# Fitting a nanobody to a winged helix-turn-helix domain

How do you grip a small helical surface crowded with charged side chains? Those groups are comfortable in water, so a binder that covers them has to offer something in return. That is the problem posed by this target, a bacterial winged helix-turn-helix domain-containing protein.

Target sequence: MINAIGETAGKVWHFLDEAGEANLNQIKKGVEADPNLILQAIGWLAREDKLVIEKKGRFVTYALKK

Starting nanobody, 116 residues: EVQLVESGGGLVQAGGSLRLFCAASGFTDNIIHDAWLRQAPGKRREWVALINRSGGTNYADSVKDRFTISRDNAKNTVSLQMNSLKPEDTAIYFCARRDERYGRLWGQGTQVTVSS

In silico complex, binder last:
């Protein structure tokens, strides 16, 4: 389970590195993993201070910290 | 040997359509995703579209509903269908592949020019 979260965090990182910024639905479509693992992976990356998380209108967006 | 080669670029009038192709050779066992990016003169490279291993797609807002990314696994090609083209779509278009073994790779690009 912990290894699956770490692997999924890598996939989310790669997706955001390619796309720049995205909302949760875009990440779910772009990352081949269980939706719950994707949410856990985002939490993992946020805990590691690797994300910029911003509200744009109604949606929360995620991007890699520069 | 690992290569990505783009083709299908050219000159087209605004409102027109083009289809780009990206041929991959020499690898592809562990694809994370394929993507199209573009770079206009004097601008930084920007992401356009992405297709993941299972076929899920994503698009930049500027091209959503006009561009379609697709993949043919048997031919190891990725395509970008571009409809309703605008002068602001003028750029060099690059395909990229993120592979677990080889990392992120991209080709030399193909020029798309949209005249008004």
């Amino acid at each position: 389970m912990i290894n699956a979260i770490g692997e999924t965090a890598g996939k989310v990182w790669h997706f955001l590195d390619e796309a720049g910024e995205a909302n949760l639905n875009q990440i779910k479509k772009g990352v081949e993993a269980d939706p719950n693992l994707i949410l856990q992976a985002i939490g993992w990356l946020a805990r590691e201070d690797k994300l910029v998380i911003e509200k744009k209108g109604r949606f929360v967006t995620y991007a890699l910290k520069k | 040997e690992v290569q990505l080669v783009e083709s299908g670029g050219g000159l087209v009038q605004a409102g027109g359509s083009l289809r780009l192709f990206c041929a991959a050779s020499g690898f592809t066992d562990n694809i994370i995703h394929d993507a199209w990016l573009r770079q206009a003169p004097g601008k930084r490279r920007e992401w356009v579209a992405l297709i993941n291993r299972s076929g899920g797609t994503n698009y930049a807002d500027s091209v959503k509903d006009r561009f379609t990314i697709s993949r043919d696994n048997a031919k190891n090609t990725v395509s970008l269908q571009m409809n309703s083209l605008k002068p602001e779509d003028t750029a060099i278009y690059f395909c990229a592949r993120r592979d677990e073994r080889y990392g992120r790779l991209w080709g030399q690009g193909t020029q798309v020019t949209v005249s008004s």

Numbering is sequential along each chain and follows no antibody scheme. All structures and outcomes here are computed, and none is a laboratory measurement. Each trial modifies the baseline, meaning the best design so far. We begin with a nanobody that the model cannot place reliably on the target.

## 1. R to Y at position 98

Changing R to Y at position 98, in the binder's CDR3, is predicted to weaken binding. A flexible, positive side chain becomes a neutral aromatic one. Neither version has a dependable pose, so contacts cannot explain the drop. R98 stays.

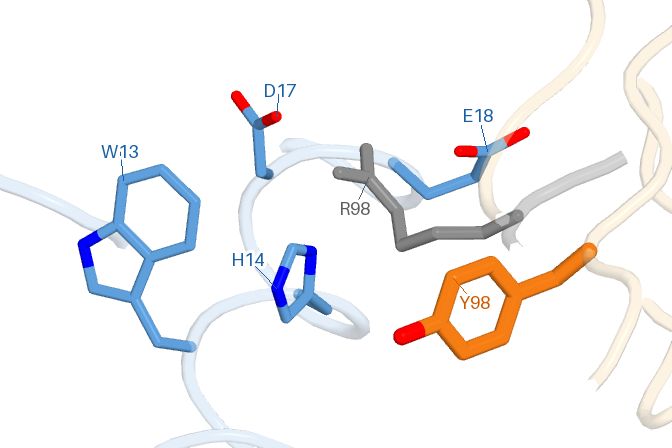
R to Y at 98 near target W13, H14, D17 and E18, with the old side chain gray, the new one orange and target residues blue. Throughout, dashed lines are the polar contacts of just the one model drawn; some don't hold up in repeat predictions, and the text doesn't count them.

## 2. R to W at position 104

Farther along CDR3, R to W at position 104 is predicted to destabilize the complex. Tryptophan offers a broad surface for burial at the cost of a positive charge, but the placement remains too uncertain to say which matters. The baseline keeps R104.

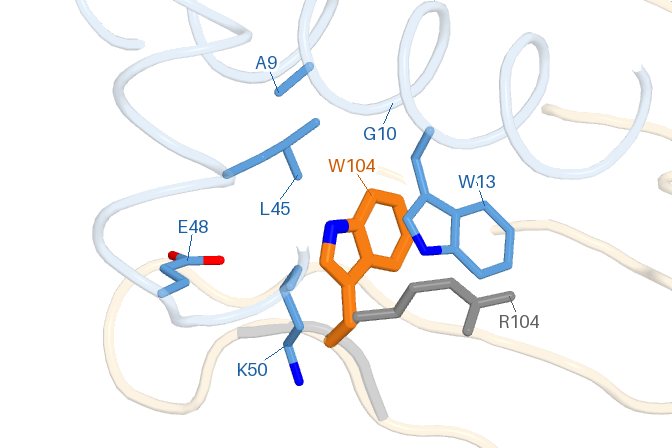
R to W at 104, with the old binder laid onto the new pose, near target residues including W13, L45 and E48.

## 3. R to K at position 98

The conservative change of R to K at position 98 is predicted to weaken binding. Lysine keeps the charge but lacks arginine's flat guanidinium group and its several hydrogen-bond donors. Charge alone may be insufficient here, though with both poses unresolved that is a guess. The change is dropped.

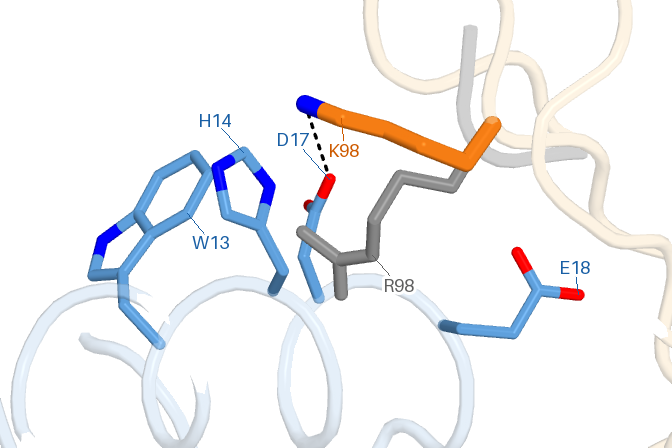
R to K at 98, with the old binder laid onto the new pose, near target W13, H14, D17 and E18.

## 4. E to Y at position 100

Changing E to Y at position 100, also in CDR3, is predicted to stabilize the complex greatly. A credible pose appears, with Y100 resting against target K11. An aromatic ring suits the hydrocarbon stretch of a lysine, and removing a negative charge may ease the approach to a helix carrying E7, D17 and E18. This becomes the baseline.

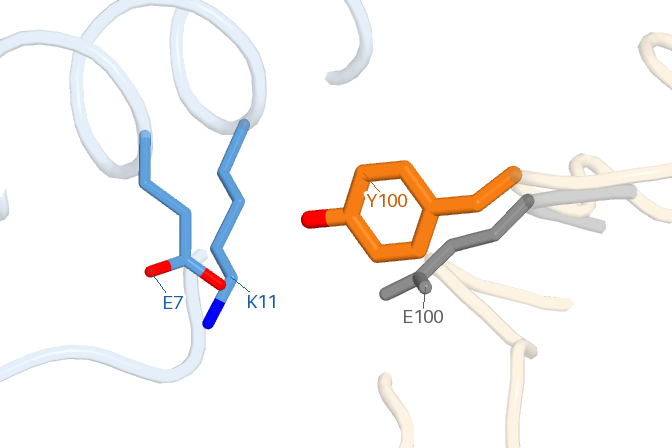
E to Y at 100, shown with target E7 and K11.

## 5. N to Y at position 58

In CDR2, N to Y at position 58 leaves predicted binding about the same. The asparagine touches target F15 and Q26 and hydrogen bonds to the Q26 backbone. Tyrosine touches both, also hydrogen bonds to Q26, and reaches A19.

Elsewhere, binder L50 gains contact with target G30, while binder N52 loses its hydrogen bond to the backbone of target K29. The gains and losses may simply cancel. The baseline keeps N58.

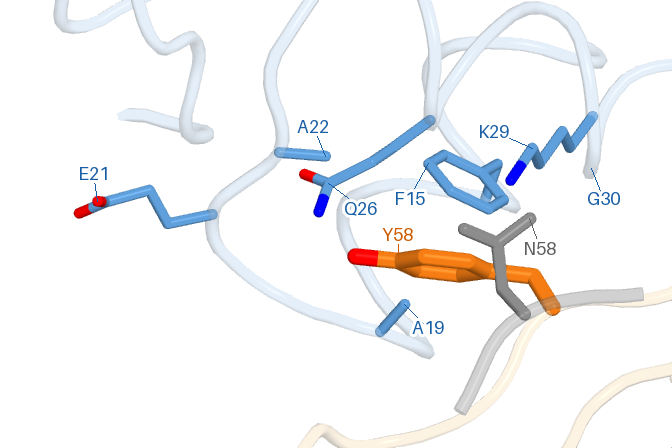
N to Y at 58 among target residues including F15, A19, Q26 and K29.

## 6. R to D at position 98

Reversing the charge, R to D at position 98, is predicted to weaken binding sharply. In the baseline, R98 lies against target H14, D17 and E18, hydrogen bonding to the histidine and forming salt bridges with both acids. With aspartate, the model loses any reliable placement. A short, negative side chain would likely be repelled by the groups that arginine pairs with, so R98 stays.

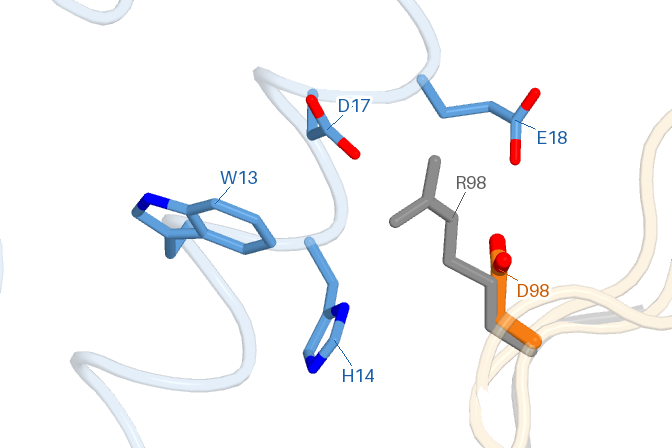
R to D at 98, with the variant laid onto the earlier pose, near target H14, D17 and E18.

## 7. R to Y at position 53

A large destabilization of the complex is predicted for R to Y at position 53, in CDR2. The arginine sits against E32 in a target loop, whereas the tyrosine variant has no convincing pose. A flexible cation is plausibly a better neighbor for that acid than a rigid, neutral ring. R53 is retained.

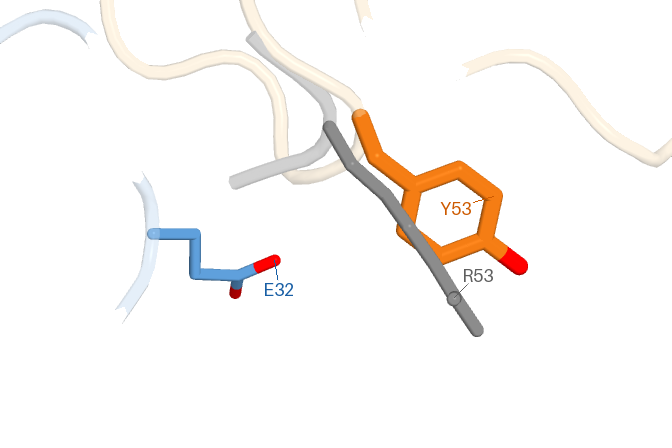
R to Y at 53 beside target E32.

## 8. T to A at position 57 and N to Y at position 58

Together, T to A at position 57 and N to Y at position 58 are predicted to strengthen binding. Position 57 only grazes target K29, before and after. Y58 again adds target A19 to the F15 and Q26 contacts and hydrogen bonds to Q26. Binder L50 loses touch with target E18, but this time no loss is seen at binder N52.

Since Y58 alone makes little difference in trial 5, A57 appears to contribute, either independently or by helping the ring settle. Both changes enter the baseline.

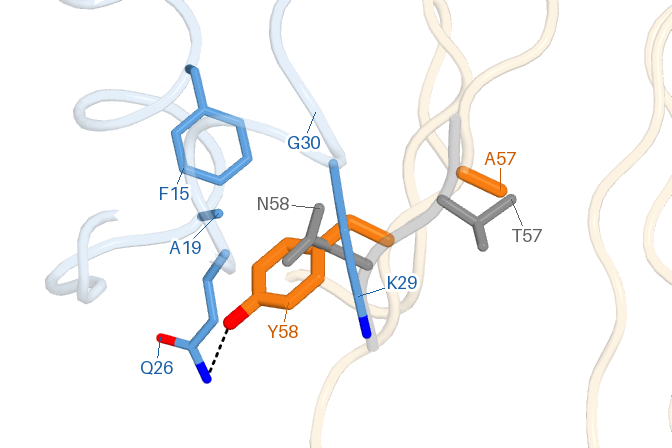
T to A at 57 and N to Y at 58, with target F15, A19, Q26, K29 and G30.

## 9. I to T at position 32 and R to N at position 104

Combining I to T at position 32, in CDR1, with R to N at position 104 is predicted to destabilize the complex severely. In the baseline, I32 leans on target H14 and R104 forms a salt bridge with target E18. The variant can no longer be placed with confidence. Threonine offers less nonpolar surface and asparagine has no charge, so either change could be responsible. Neither is kept.

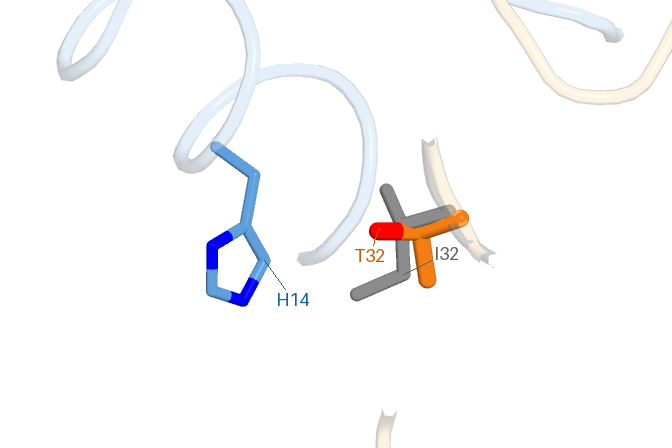
I to T at 32 beside target H14, with the variant laid onto the earlier pose.

## 10. R to Y at position 53

On the updated baseline, R to Y at position 53 is again predicted to weaken binding greatly. R53 only brushes target E32 here, yet the pose becomes unreliable without it. So light a contact hardly explains the effect, although attraction between opposite charges can act across a gap. R53 stays.

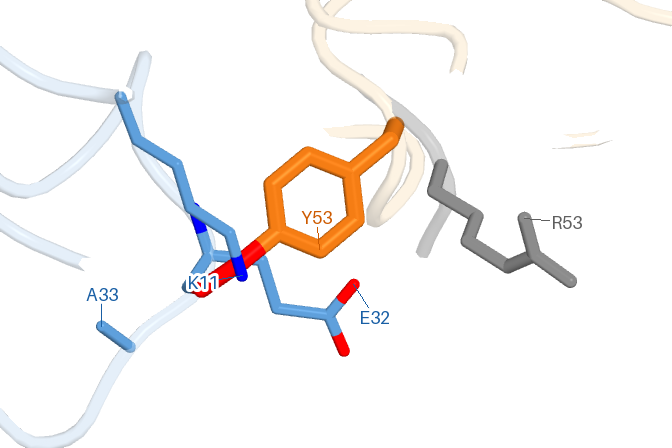
R to Y at 53, with target K11, E32 and A33.

## 11. L to F at position 50 and Y to T at position 58

Two CDR2 changes, L to F at position 50 and Y to T at position 58, are predicted to destabilize the complex substantially. L50 touches target F15, and the larger F50 also reaches E18 and A19. T58 keeps target F15 and Q26 and picks up K29 and G30, but gives up A19 and the hydrogen bond to Q26.

The surroundings shift too. Binder W47 now touches target Q26, and the backbone of binder Y59 hydrogen bonds to it. Meanwhile, binder A35 and W47 leave target E18, and binder N52 loses its hydrogen bond to the target G30 backbone. The new contacts apparently do not repay those lost, though neither change can be singled out. The baseline stands.

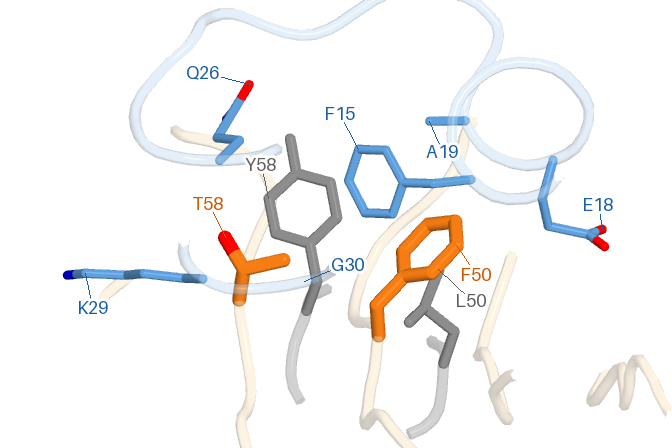
L to F at 50 and Y to T at 58, with target F15, E18, A19, Q26, K29 and G30.

## 12. N to G at position 30

Predicted binding is essentially unchanged by N to G at position 30, in CDR1. Neither residue makes lasting contact with the target, which may be why removing the side chain is tolerated. Binder L50 gains contacts with target E18 and G30, without evident benefit. N30 remains.

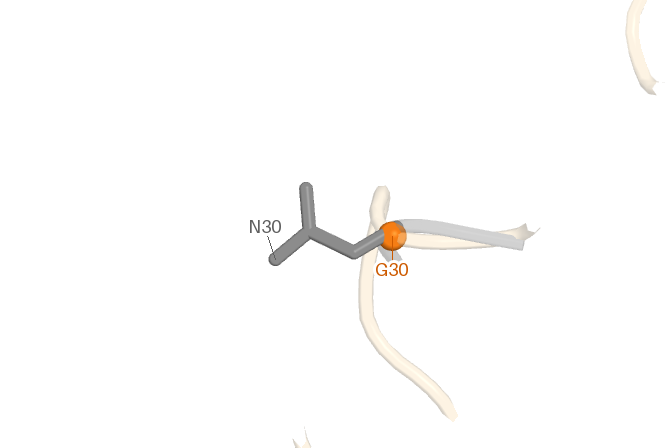
N to G at 30, with no target residue close enough to draw.

## 13. I to Q at position 32 and R to N at position 104

Pairing I to Q at position 32 with R to N at position 104 is predicted to weaken binding markedly. The baseline's contacts, I32 with target H14 and R104 with target E18, give way to an uncertain pose. Both this trial and trial 9 put N at 104, making the missing salt bridge a suspect. However, both also make position 32 polar, so the cause stays open. The pair is discarded.

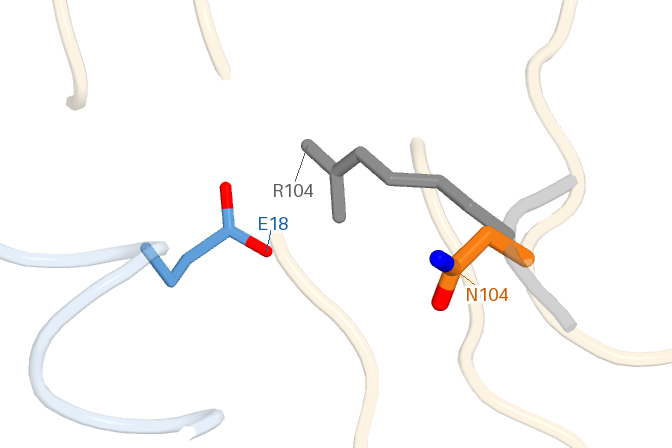
R to N at 104 beside target E18, with the variant laid onto the earlier pose.

## 14. Y to D at position 59

Changing Y to D at position 59, in CDR2, is predicted to stabilize the complex. Neither residue has a persistent target contact, but binder L50 regains target E18 and the neighboring Y58 now reaches target K29. The effect looks indirect, perhaps a small adjustment of the loop or a longer-range attraction to K29. D59 joins the baseline.

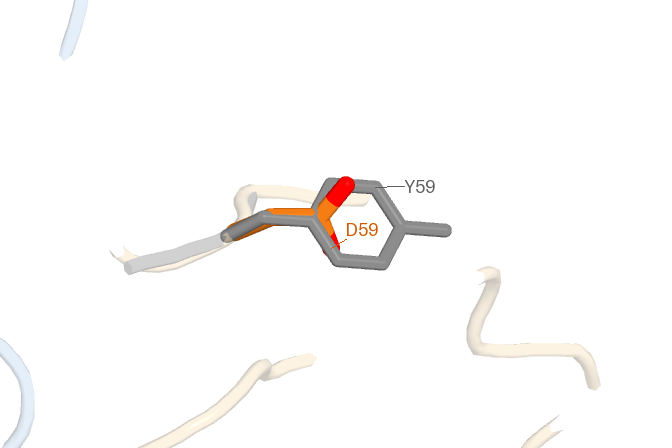
Y to D at 59, with no target residue near enough to be shown.

## 15. A to S at position 57

With A to S at position 57, the predicted stability of the complex hardly moves. Both small side chains just skim target K29, and the added hydroxyl finds no evident partner. A57 stays.

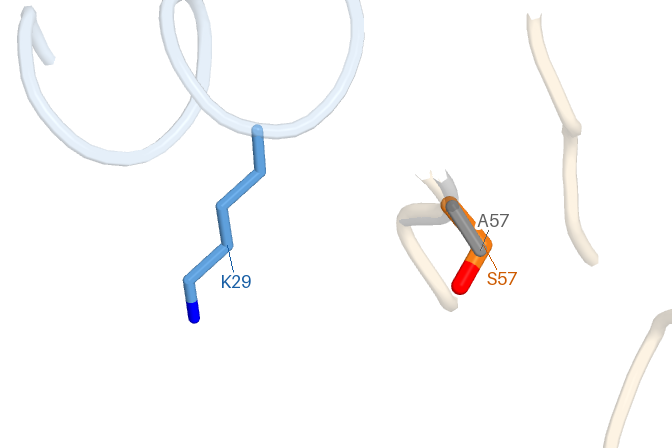
A to S at 57 beside target K29.

## 16. H to Y at position 33 and Y to N at position 58

Changing H to Y at position 33, in CDR1, along with Y to N at position 58 is predicted to weaken binding drastically. In the baseline, H33 touches target H14 and E18 and hydrogen bonds to E18. Y58 spans target F15, A19, Q26 and K29, with a hydrogen bond to Q26. The variant has no trustworthy pose.

An earlier baseline holds its pose with N58, which suggests the larger ring at 33 may fit poorly, but that change is never tested alone. Both are dropped.

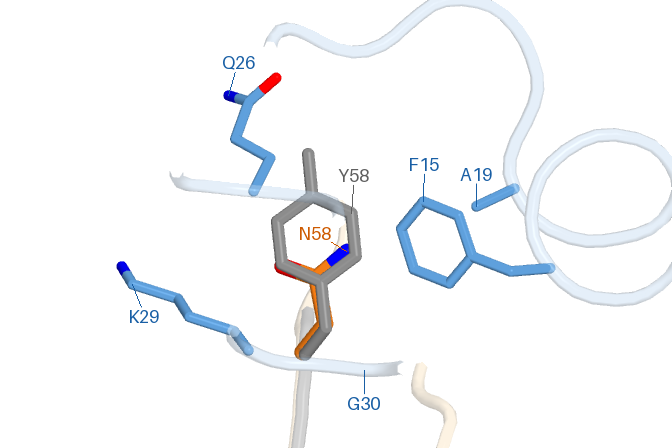
Y to N at 58, with the variant laid onto the earlier pose, near target F15, A19, Q26, K29 and G30.

## 17. R to I at position 98

R to I at position 98 is predicted to destabilize the complex greatly, and the model no longer settles on a placement. Isoleucine can supply neither the hydrogen bond to target H14 nor the salt bridges to D17 and E18. Covering those acids with a nonpolar group would probably cost them water without compensation. R98 is kept.

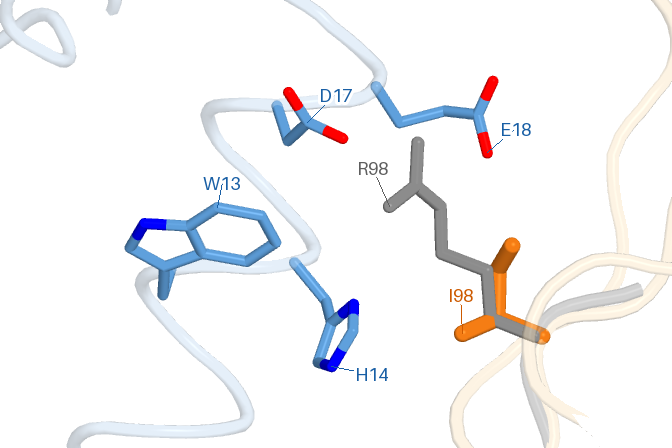
R to I at 98, with the variant laid onto the earlier pose, near target H14, D17 and E18.

## 18. Y to R at position 100

Changing Y to R at position 100 is predicted to weaken binding. Y100 lightly touches target E7 and K11, while R100 keeps only a glancing contact with E7. Binder R53 also loses its salt bridge to target E32. Since tyrosine does better than both glutamate and arginine, a neutral ring may best suit a spot between opposite charges. Y100 stays.

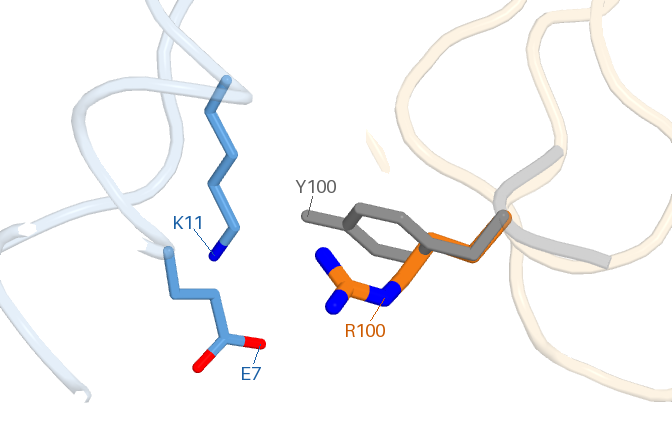
Y to R at 100, shown with target E7 and K11.

## What this target wants from a binder

The best design comes from trial 14 and carries A57, Y58, D59 and Y100. It is predicted to bind far more strongly than the start, with moderate confidence in the modelled interface.

Final sequence: EVQLVESGGGLVQAGGSLRLFCAASGFTDNIIHDAWLRQAPGKRREWVALINRSGGAYDADSVKDRFTISRDNAKNTVSLQMNSLKPEDTAIYFCARRDYRYGRLWGQGTQVTVSS

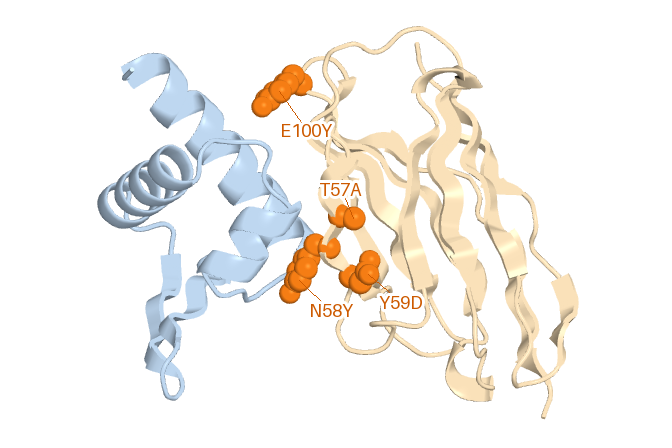
The final complex, with the target pale blue, the binder pale orange and the side chains that differ from the start as orange spheres.

The predictions favor positive side chains facing the target's acids: R98 at D17 and E18, R104 at E18, and R53 at E32. Arginine outperforms every alternative tried at 98, including lysine on the starting design. Around target H14 and E18, the modelled fit uses nonpolar I32 and hydrogen-bonding H33, with A35 and framework W47 also against E18.

Over target F15, the predictions favor L50 with aromatic Y58, which extends to A19, Q26 and K29 and pays off alongside a small residue at 57. Binder N52 hydrogen bonds to the target G30 backbone and, with S54, lies against E32. Tyrosine at 100 gives the largest predicted gain despite its light contact, and aspartate at 59 seems to help indirectly.

The predictions argue against replacing those arginines or putting a charge at 100. They also disfavor the paired changes tried at 32 and 104, at 50 and 58, and at 33 and 58, although the individual costs remain unresolved.